Antibody design against a Pacificispira spongiicola thioesterase

The only tryptophan in this thioesterase from Pacificispira spongiicola sits on a helix, at a site where hydrophobic helix and strand residues lie among charged ones. The binder was an antibody Fv. All structures and binding effects described here were calculated, and none was measured.

Target sequence: MLPNDGDLSLPLSLACPIEWTDYNGHMNVAYYARAFDIASAAFLSSTESPAAPLTLLRSRIDYRREVLEGAELRFDIRILPSAPDSGPHLAIFMMARPENGAESYLAAVEQREFRRP

Starting design: VH: QVQLQESGPGLVKPSETLSLTCTVSGGSITTSVYLWGWIRQPPGKGLEWIGSIYNRGRTAYNPSLKSRVTISVDTSKNQFSLKMNSMTAADTAVYYCARLLRDVPVGGVTLTWTDRAYWGQGTLVTVSS VL: QSALTQPPSVSGAPGQRVAISCTGSSAYIGAGSKVHWYQQLPRTAPKLLIYGNTFRPSGVPDRFSGSQSGTSASLVITGLQPEDEADYFCQSYNSSTRITVFGTGTKVTVL

The predicted pose of the binder on its target:
Amino acid sequence: MLPNDGDLSLPLSLACPIEWTDYNGHMNVAYYARAFDIASAAFLSSTESPAAPLTLLRSRIDYRREVLEGAELRFDIRILPSAPDSGPHLAIFMMARPENGAESYLAAVEQREFRRP
Amino acid sequence: QVQLQESGPGLVKPSETLSLTCTVSGGSITTSVYLWGWIRQPPGKGLEWIGSIYNRGRTAYNPSLKSRVTISVDTSKNQFSLKMNSMTAADTAVYYCARLLRDVPVGGVTLTWTDRAYWGQGTLVTVSS
Amino acid sequence: QSALTQPPSVSGAPGQRVAISCTGSSAYIGAGSKVHWYQQLPRTAPKLLIYGNTFRPSGVPDRFSGSQSGTSASLVITGLQPEDEADYFCQSYNSSTRITVFGTGTKVTVL
């Protein structure tokens, strides 16, 4: 569910921009997916890059709660065990902290698998 | 919780080489996304970045100090170290090791790695005859 | 030399508002670089106060706020408290050069 302390949790932060929200001020579901892509790309680019770009094979997003404009999005990323004949398998936890100072909550979780490099 | 602790001599003679070591506990230095830095502060003055290391050996140095500074990492001891040649009285300062924040531009936005920075307590290094 | 420039000092009475500027070139502020702020209490190591221009780490009071516009950033303290008397430094990181720069520092005095 939530990431464990420390080992593979690599938080990345951005604010939910108004451009990502619908007219009710809630982050559009398409932008949940875009945010996960951004977090994944940042994580992969910061580790020793493979010789070729990885191809996303599968993504599953569990949408938990709404995100409002200005909320701080923090992405905790965990490398999951994968079969020897498969590519990397990541779990990405989208944590949100409202502008009003309320406690952070889990907004969404993505599991994504890449093609064998 | 990550903790950093500086170790090394507090007194160095002019022209000699300073060697300091930062020991990291409560987290692994092998995580390639973090920026591990050395910063100094002369008494009563501001903070001066000396250099940083990440990604198992990639370094960056303050251009004004680059010719006499080397930063290295020992992953087996979870430590990183500072070596500074040709010390002078102007190098007298408190020396800190730190895990610093870095920014990553991607996908039209800029992300900040982690919401936490960690600093050692600092060690005074005096350069005196 | 020419780094991030801050006023040497600012002061205010308890309960007042003070602002600290941090000015640099586009190499250090803007264009993909974020400004982080540190509080340094006497005889202690710096402590992260604001990151990513505007975000507060857990445990930092909401009377501290940050902003950035153009090649300038600002730290604002409202409701000034005696314990806020400290040195404050801005910091940036240039991802292209991998250079970290600290501001010249500002002493905040509570009158």

Numbering is sequential along each chain. Binder residues are marked VH or VL, and unmarked residues belong to the target. At the start, CDR-H3 lay across the target's Leu12, Leu14, Ile38, Ala42 and Phe43, while VL touched Glu72 and Arg97. Each trial was made from, and compared with, the working design, the best up to that point.

Trial 1. Serine in place of VL Tyr51, with tyrosine in place of VL Ser58, was predicted to be damaging. The framework tyrosine had hydrogen-bonded to Glu72, whereas VL Ser58 in CDR-L2 had no stable contact. The variant could not be placed reliably on the target. Serine was probably too short to reach Glu72, though either mutation could have been responsible. Neither was kept.

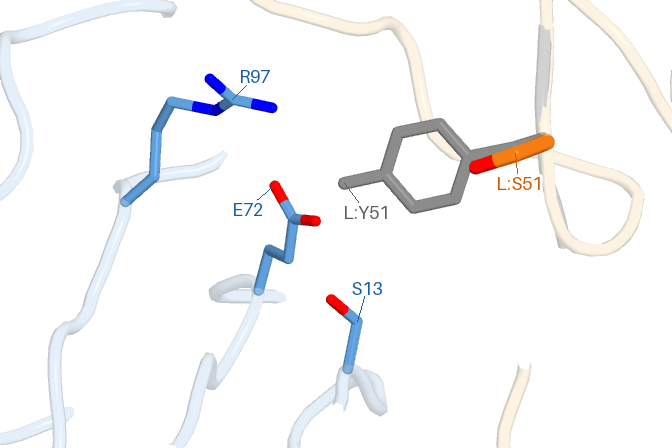
Serine in place of VL Tyr51, overlaid on the earlier pose near Ser13, Glu72 and Arg97, with the old side chain gray, the new one orange and target residues blue. Only one of the repeated predictions is pictured each time, with dashes for its possible hydrogen bonds; the text counts only contacts that most of the models share.

Trial 2. Tyrosine in place of VH Val109 and serine in place of VL Thr54 gave a large predicted gain. The CDR-H3 valine had touched only Ile38. Tyrosine also packed against Leu14, Pro17 and Trp20, and hydrogen-bonded to Glu19 and Trp20. A ring with a polar tip seemed well suited to this hydrophobic patch and its polar rim. VL position 54 made no lasting contact either way, so the tyrosine was the likelier cause. Both mutations entered the working design, despite lost hydrogen bonds to the backbones of Pro11 and Ser46.

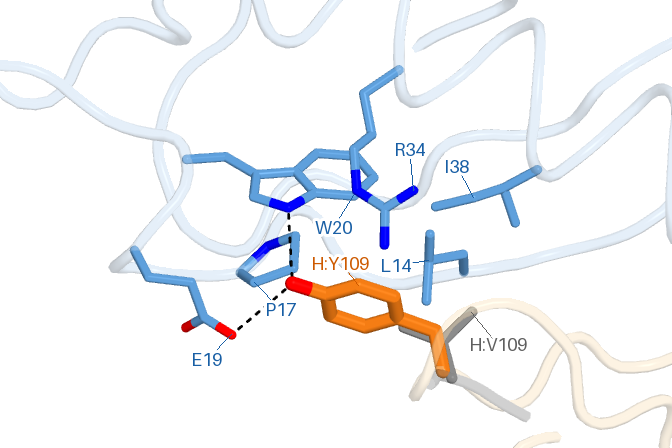
Tyrosine in place of VH Val109, with Leu14, Pro17, Glu19, Trp20, Arg34 and Ile38.

Trial 3. With serine in place of VH Thr30 and aspartate in place of VH Gly107, predicted binding was stronger. The CDR-H3 glycine had hydrogen-bonded to Arg34 through its backbone, and aspartate formed a salt bridge with the same residue. VH position 30 in CDR-H1 had no steady contact before or after. The charge pairing plausibly explained the gain, even though VL Arg56 now lay near the like-charged Arg97. Both mutations were carried forward.

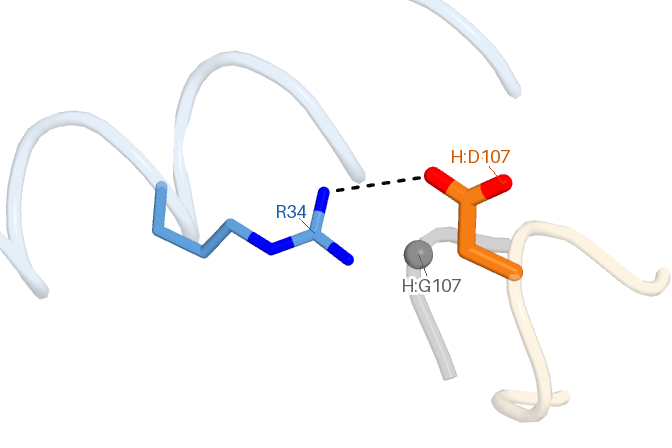
Aspartate in place of VH Gly107, with Arg34.

Trial 4. Arginine in place of VH Tyr54, together with glutamine in place of VH Arg102, was disfavored by the calculation. In CDR-H2, tyrosine and arginine alike only grazed the area around Glu48. VH Arg102 in CDR-H3 had packed against Ser46 and hydrogen-bonded to its backbone, and the shorter glutamine kept neither contact. VH Asn55 also stopped packing against Glu48. The loss may have reflected a looser hold on this helix end, and the pair was dropped.

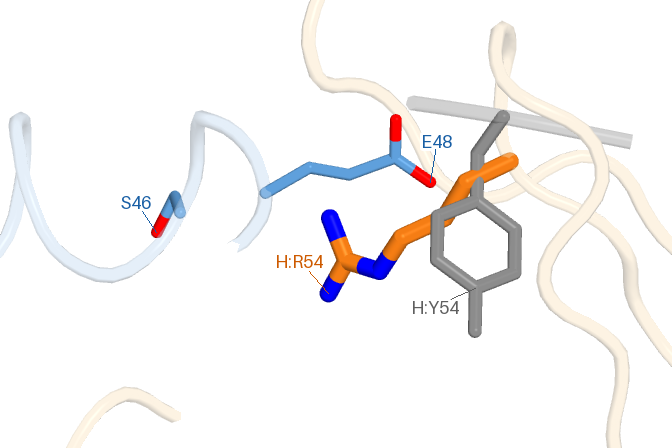
Arginine in place of VH Tyr54, with Ser46 and Glu48.

Trial 5. Isoleucine in place of VH Thr31, again with glutamine in place of VH Arg102, brought a predicted loss. The CDR-H1 threonine had only brushed Asp5, while isoleucine packed against Asp7 and Leu10. However, the contacts of VH Arg102 with Ser46 and the packing of VH Asn55 against Glu48 vanished again. The repeat cast suspicion on the glutamine, and the working design stayed as it was.

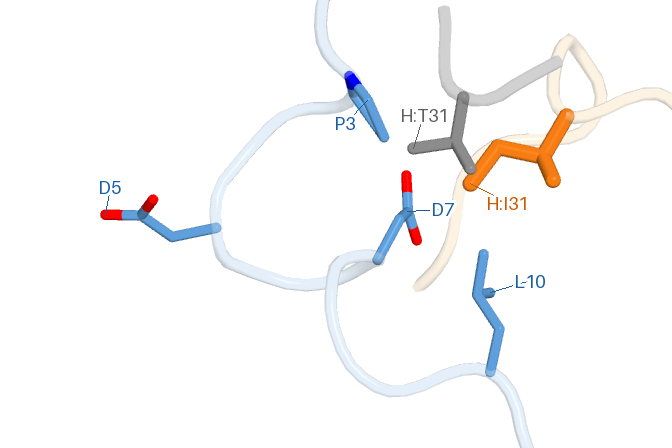
Isoleucine in place of VH Thr31, with Pro3, Asp5, Asp7 and Leu10.

Trial 6. Serine in place of VH Thr112 and glutamate in place of VH Arg116 were predicted to be very harmful. Both lay in CDR-H3. Serine paired backbone to backbone with Ser13, where threonine had only skimmed Ser9, Leu10 and Pro11. Glutamate, however, gave up the arginine's salt bridge with Asp7 and found no partner. Reversing the charge opposite an acidic residue seemed the likelier cost. Both were discarded.

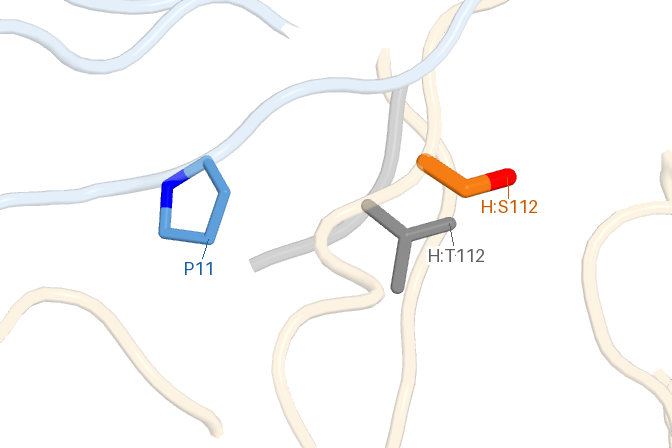
Serine in place of VH Thr112, with Pro11.

Trial 7. Predicted binding was much weaker with lysine in place of VH Asn55 and tyrosine in place of VL Phe55. The CDR-H2 asparagine had packed against and hydrogen-bonded to Glu48. Despite its opposite charge, lysine did not pair with Glu48 and instead contacted Ser46 and the Ser45 backbone, while VH Arg102 lost its hydrogen bond to Ser46. The CDR-L2 ring stayed on Glu72 but traded Ser13 for Pro11. The effects could not be separated, and neither mutation was retained.

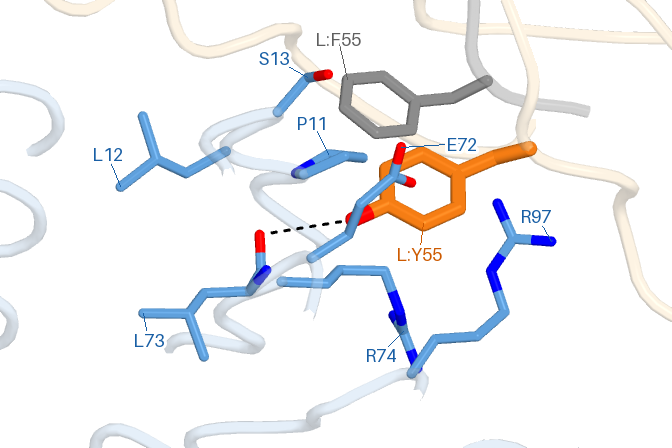
Tyrosine in place of VL Phe55, with Pro11, Ser13, Glu72, Arg74 and Arg97.

Trial 8. The calculation disfavored tryptophan in place of VH Tyr109 combined with isoleucine in place of VH Thr110. Tryptophan packed against Leu14, Trp20 and Ile38 just as tyrosine did, so the larger ring added no new partner. The neighboring threonine had hydrogen-bonded through its backbone to Ser13, which isoleucine hardly reached. A shift of CDR-H3 along this strand may have been the cost. The pair was set aside.

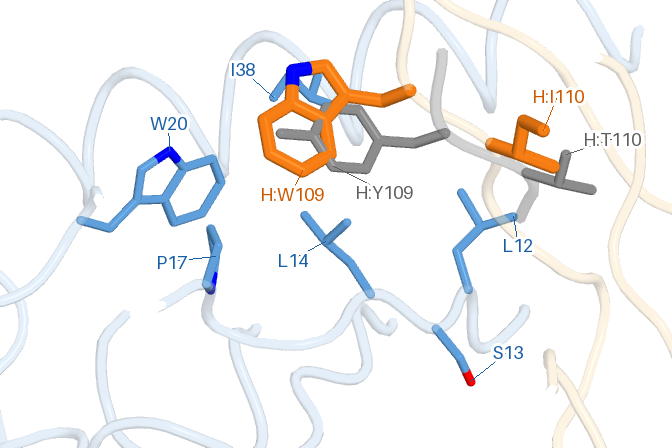
Tryptophan in place of VH Tyr109 and isoleucine in place of VH Thr110, with Leu12, Ser13, Leu14, Pro17, Trp20 and Ile38.

Trial 9. Serine in place of VH Val33, with leucine in place of VH Thr110, produced a large predicted loss. The CDR-H1 valine had packed against Phe43 and Ser46. Serine hydrogen-bonded to Ser46 but left Phe43, and VH Arg102 lost its hold on Ser46. Leucine, like isoleucine before it, failed to keep the bond to Ser13. New polar contacts apparently did not repay these losses, and neither mutation was kept.

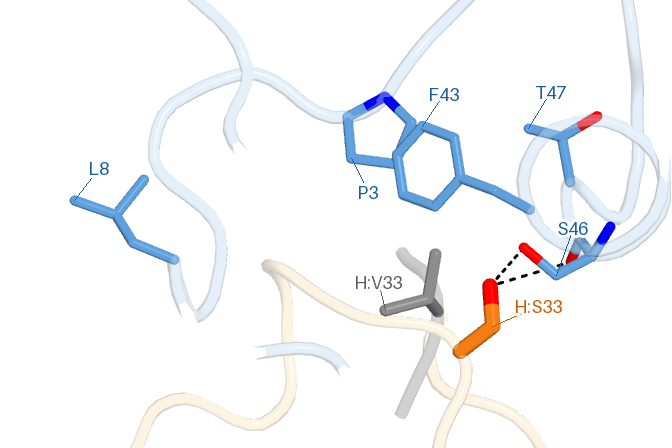
Serine in place of VH Val33, with Pro3, Leu8, Phe43, Ser46 and Thr47.

Trial 10. Phenylalanine in place of VL Tyr51 and tyrosine in place of VL Phe55 were predicted to be highly damaging. Without its hydroxyl, VL position 51 still packed against Pro11 but no longer hydrogen-bonded to Glu72. At VL position 55, the added hydroxyl left the contacts with Ser13 and Glu72 unchanged. The missing bond was the visible explanation, but the new tyrosine had also featured in trial 7 and remained suspect. The working design was unchanged.

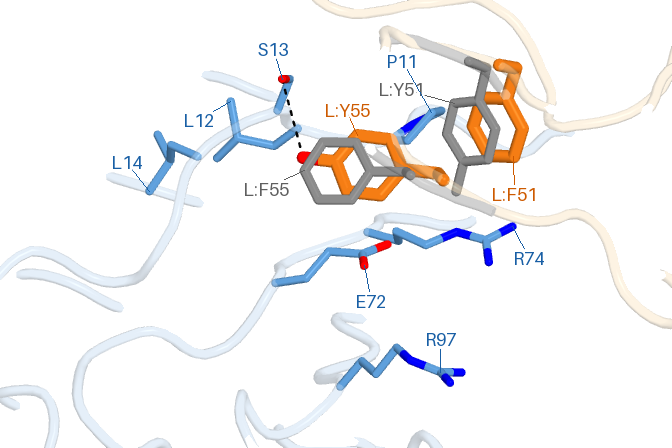
Phenylalanine in place of VL Tyr51 and tyrosine in place of VL Phe55, with Pro11, Ser13, Glu72, Arg74 and Arg97.

Trial 11. Isoleucine in place of VH Thr31, with leucine in place of VL Lys34, was predicted to be advantageous. Isoleucine only brushed Asp5 this time, as threonine had, and the CDR-L1 leucine gave up the lysine's contact with Ser13, so direct contacts did not explain the gain. Elsewhere, VH Leu111 gained packing against Ser13 and Leu14, and VL Arg56 no longer sat close to Arg97, although VH Tyr109 left Leu14 and VL Phe55 left Ser13. The benefit may have come from this resettling. Both mutations joined the working design.

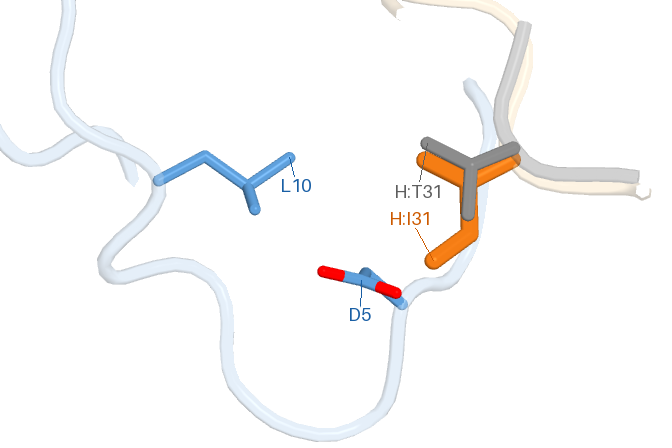
Isoleucine in place of VH Thr31, with Asp5 and Leu10, the old binder overlaid on the new pose.

Trial 12. A large predicted loss followed from glutamate in place of VH Ser32 and asparagine in place of VH Val33. Glutamate packed against Ser46, which serine had only grazed, but asparagine all but lost the valine's contact there. In CDR-H3, VH Val106 left Ala41, and VH Leu111 left Ser13 and Phe75. As in trial 9, a polar residue at VH position 33 coincided with poorer packing elsewhere, suggesting that valine helped seat the loops. Both were dropped.

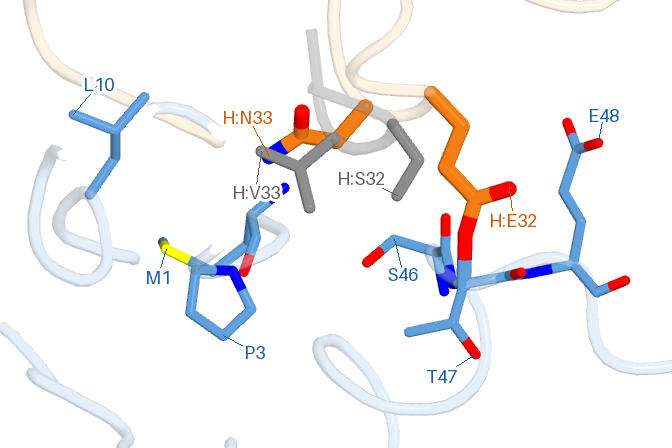
Glutamate in place of VH Ser32 and asparagine in place of VH Val33, with Leu10, Ser46, Thr47 and Glu48.

Trial 13. Arginine in place of VH Tyr109 and aspartate in place of VH Leu111 were strongly disfavored by the calculation. The tyrosine had covered Pro17, Trp20 and Ile38 and hydrogen-bonded to Glu19 and Trp20. The leucine had nestled among Leu12, Ser13, Leu14, Ile38, Ala42 and Phe75. No dependable pose emerged, probably because charges are costly to bury against such a hydrophobic surface. Neither mutation went forward.

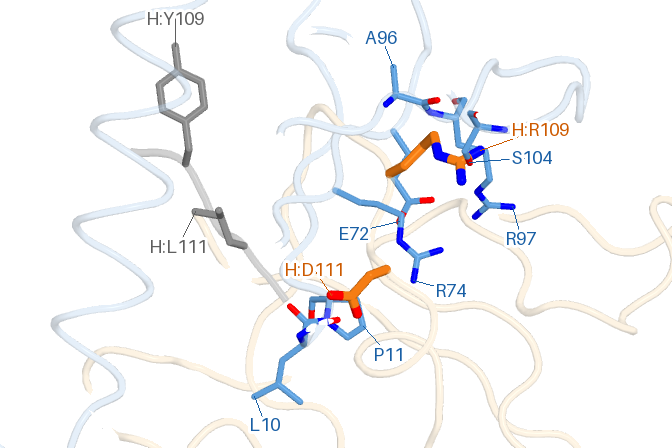
Aspartate in place of VH Leu111 and arginine in place of VH Tyr109, overlaid on the earlier pose, with Leu10, Pro11, Glu72, Arg74 and Arg97 drawn.

Trial 14. With aspartate in place of VH Asn55 and leucine in place of VL Tyr51, predicted binding was far weaker. Aspartate lost the asparagine's packing against Glu48, perhaps through charge repulsion. Leucine only skimmed Ser13 and Glu72 and could not reproduce the tyrosine's hydrogen bonds to Glu72 and Arg97. VH Leu111 also lost Ser13, Ala42 and Phe75. The pair was discarded.

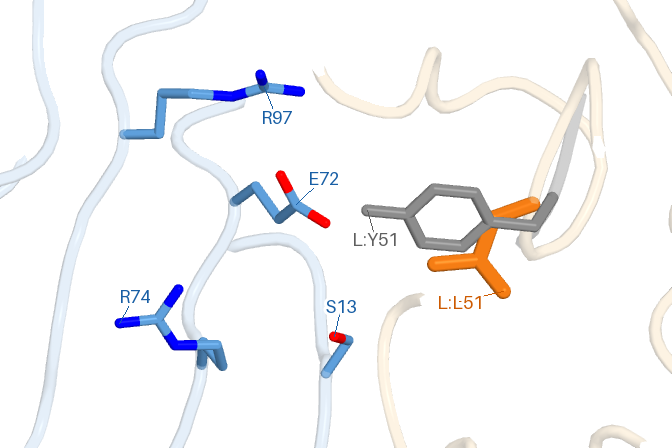
Leucine in place of VL Tyr51, with Ser13, Glu72, Arg74 and Arg97.

Trial 15. Leucine in place of VH Arg58, with tyrosine in place of VH Asp115, was predicted to be severely harmful. The CDR-H2 arginine had scarcely touched Glu48, but the CDR-H3 aspartate had packed against Pro11 and formed a salt bridge with Arg74. The variant's position on the target was too uncertain to interpret. Replacing that charge with a bulky ring was the more plausible cause, and neither mutation was kept.

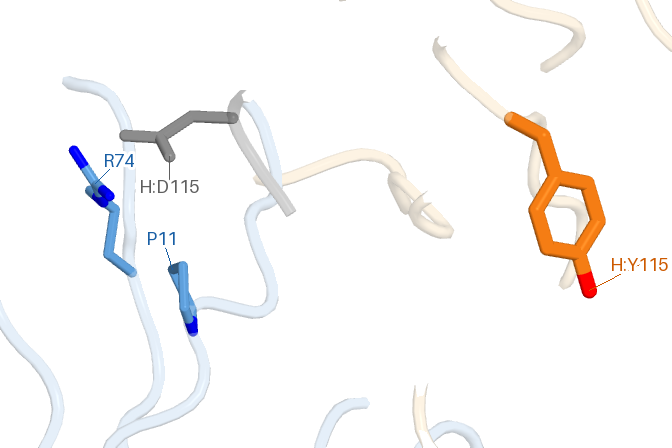
Tyrosine in place of VH Asp115, overlaid on the earlier pose, with Pro11 and Arg74.

The best design overall came from trial 11. It carried VH Ser30, VH Ile31, VH Asp107, VH Tyr109, VL Leu34 and VL Ser54. Its interface was modelled with confidence, and its predicted binding was much stronger than that of the starting design.

Final design: VH: QVQLQESGPGLVKPSETLSLTCTVSGGSISISVYLWGWIRQPPGKGLEWIGSIYNRGRTAYNPSLKSRVTISVDTSKNQFSLKMNSMTAADTAVYYCARLLRDVPVDGYTLTWTDRAYWGQGTLVTVSS VL: QSALTQPPSVSGAPGQRVAISCTGSSAYIGAGSLVHWYQQLPRTAPKLLIYGNSFRPSGVPDRFSGSQSGTSASLVITGLQPEDEADYFCQSYNSSTRITVFGTGTKVTVL

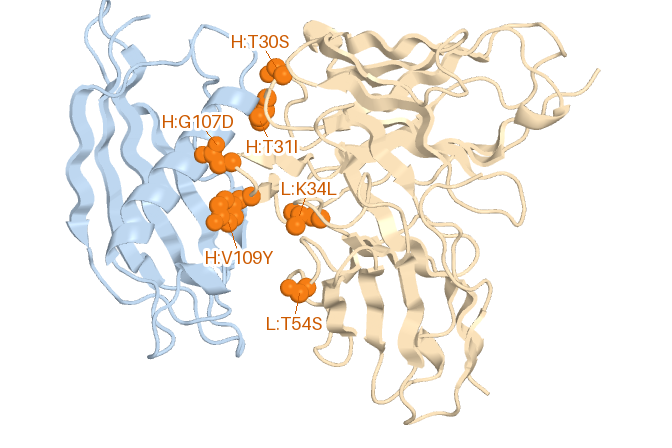
The final complex, with the target pale blue, the binder pale orange and side chains that differ from the start as orange spheres.

Against this target, the predictions favored a hydrophobic CDR-H3 surrounded by matched polar contacts, with the caveat that mutations were always tested in pairs. The core was VH Val106, VH Leu111 and VH Trp113, covering the surface from Leu12 and Leu14 to Ile38, Ala42 and Phe43. Tyrosine at VH position 109 extended it to Pro17, Glu19 and Trp20. Around the core, the calculations favored VH Asp115 opposite Arg74, VH Arg116 for Asp7, VH Val33 and VH Arg102 at Ser46, and neutral VH Asn55 beside Glu48, which formed a salt bridge with VH Arg56. VH Asp107 accompanied a predicted gain, although its bridge to Arg34 was not among the final model's contacts. At Glu72, the preferred residues were VL Tyr51, with its hydroxyl, and VL Phe55. The predictions argued against charges in the core, polar residues at VH position 33, larger aliphatic residues at VH position 110, and giving up established salt bridges or the hydrogen bond to Glu72.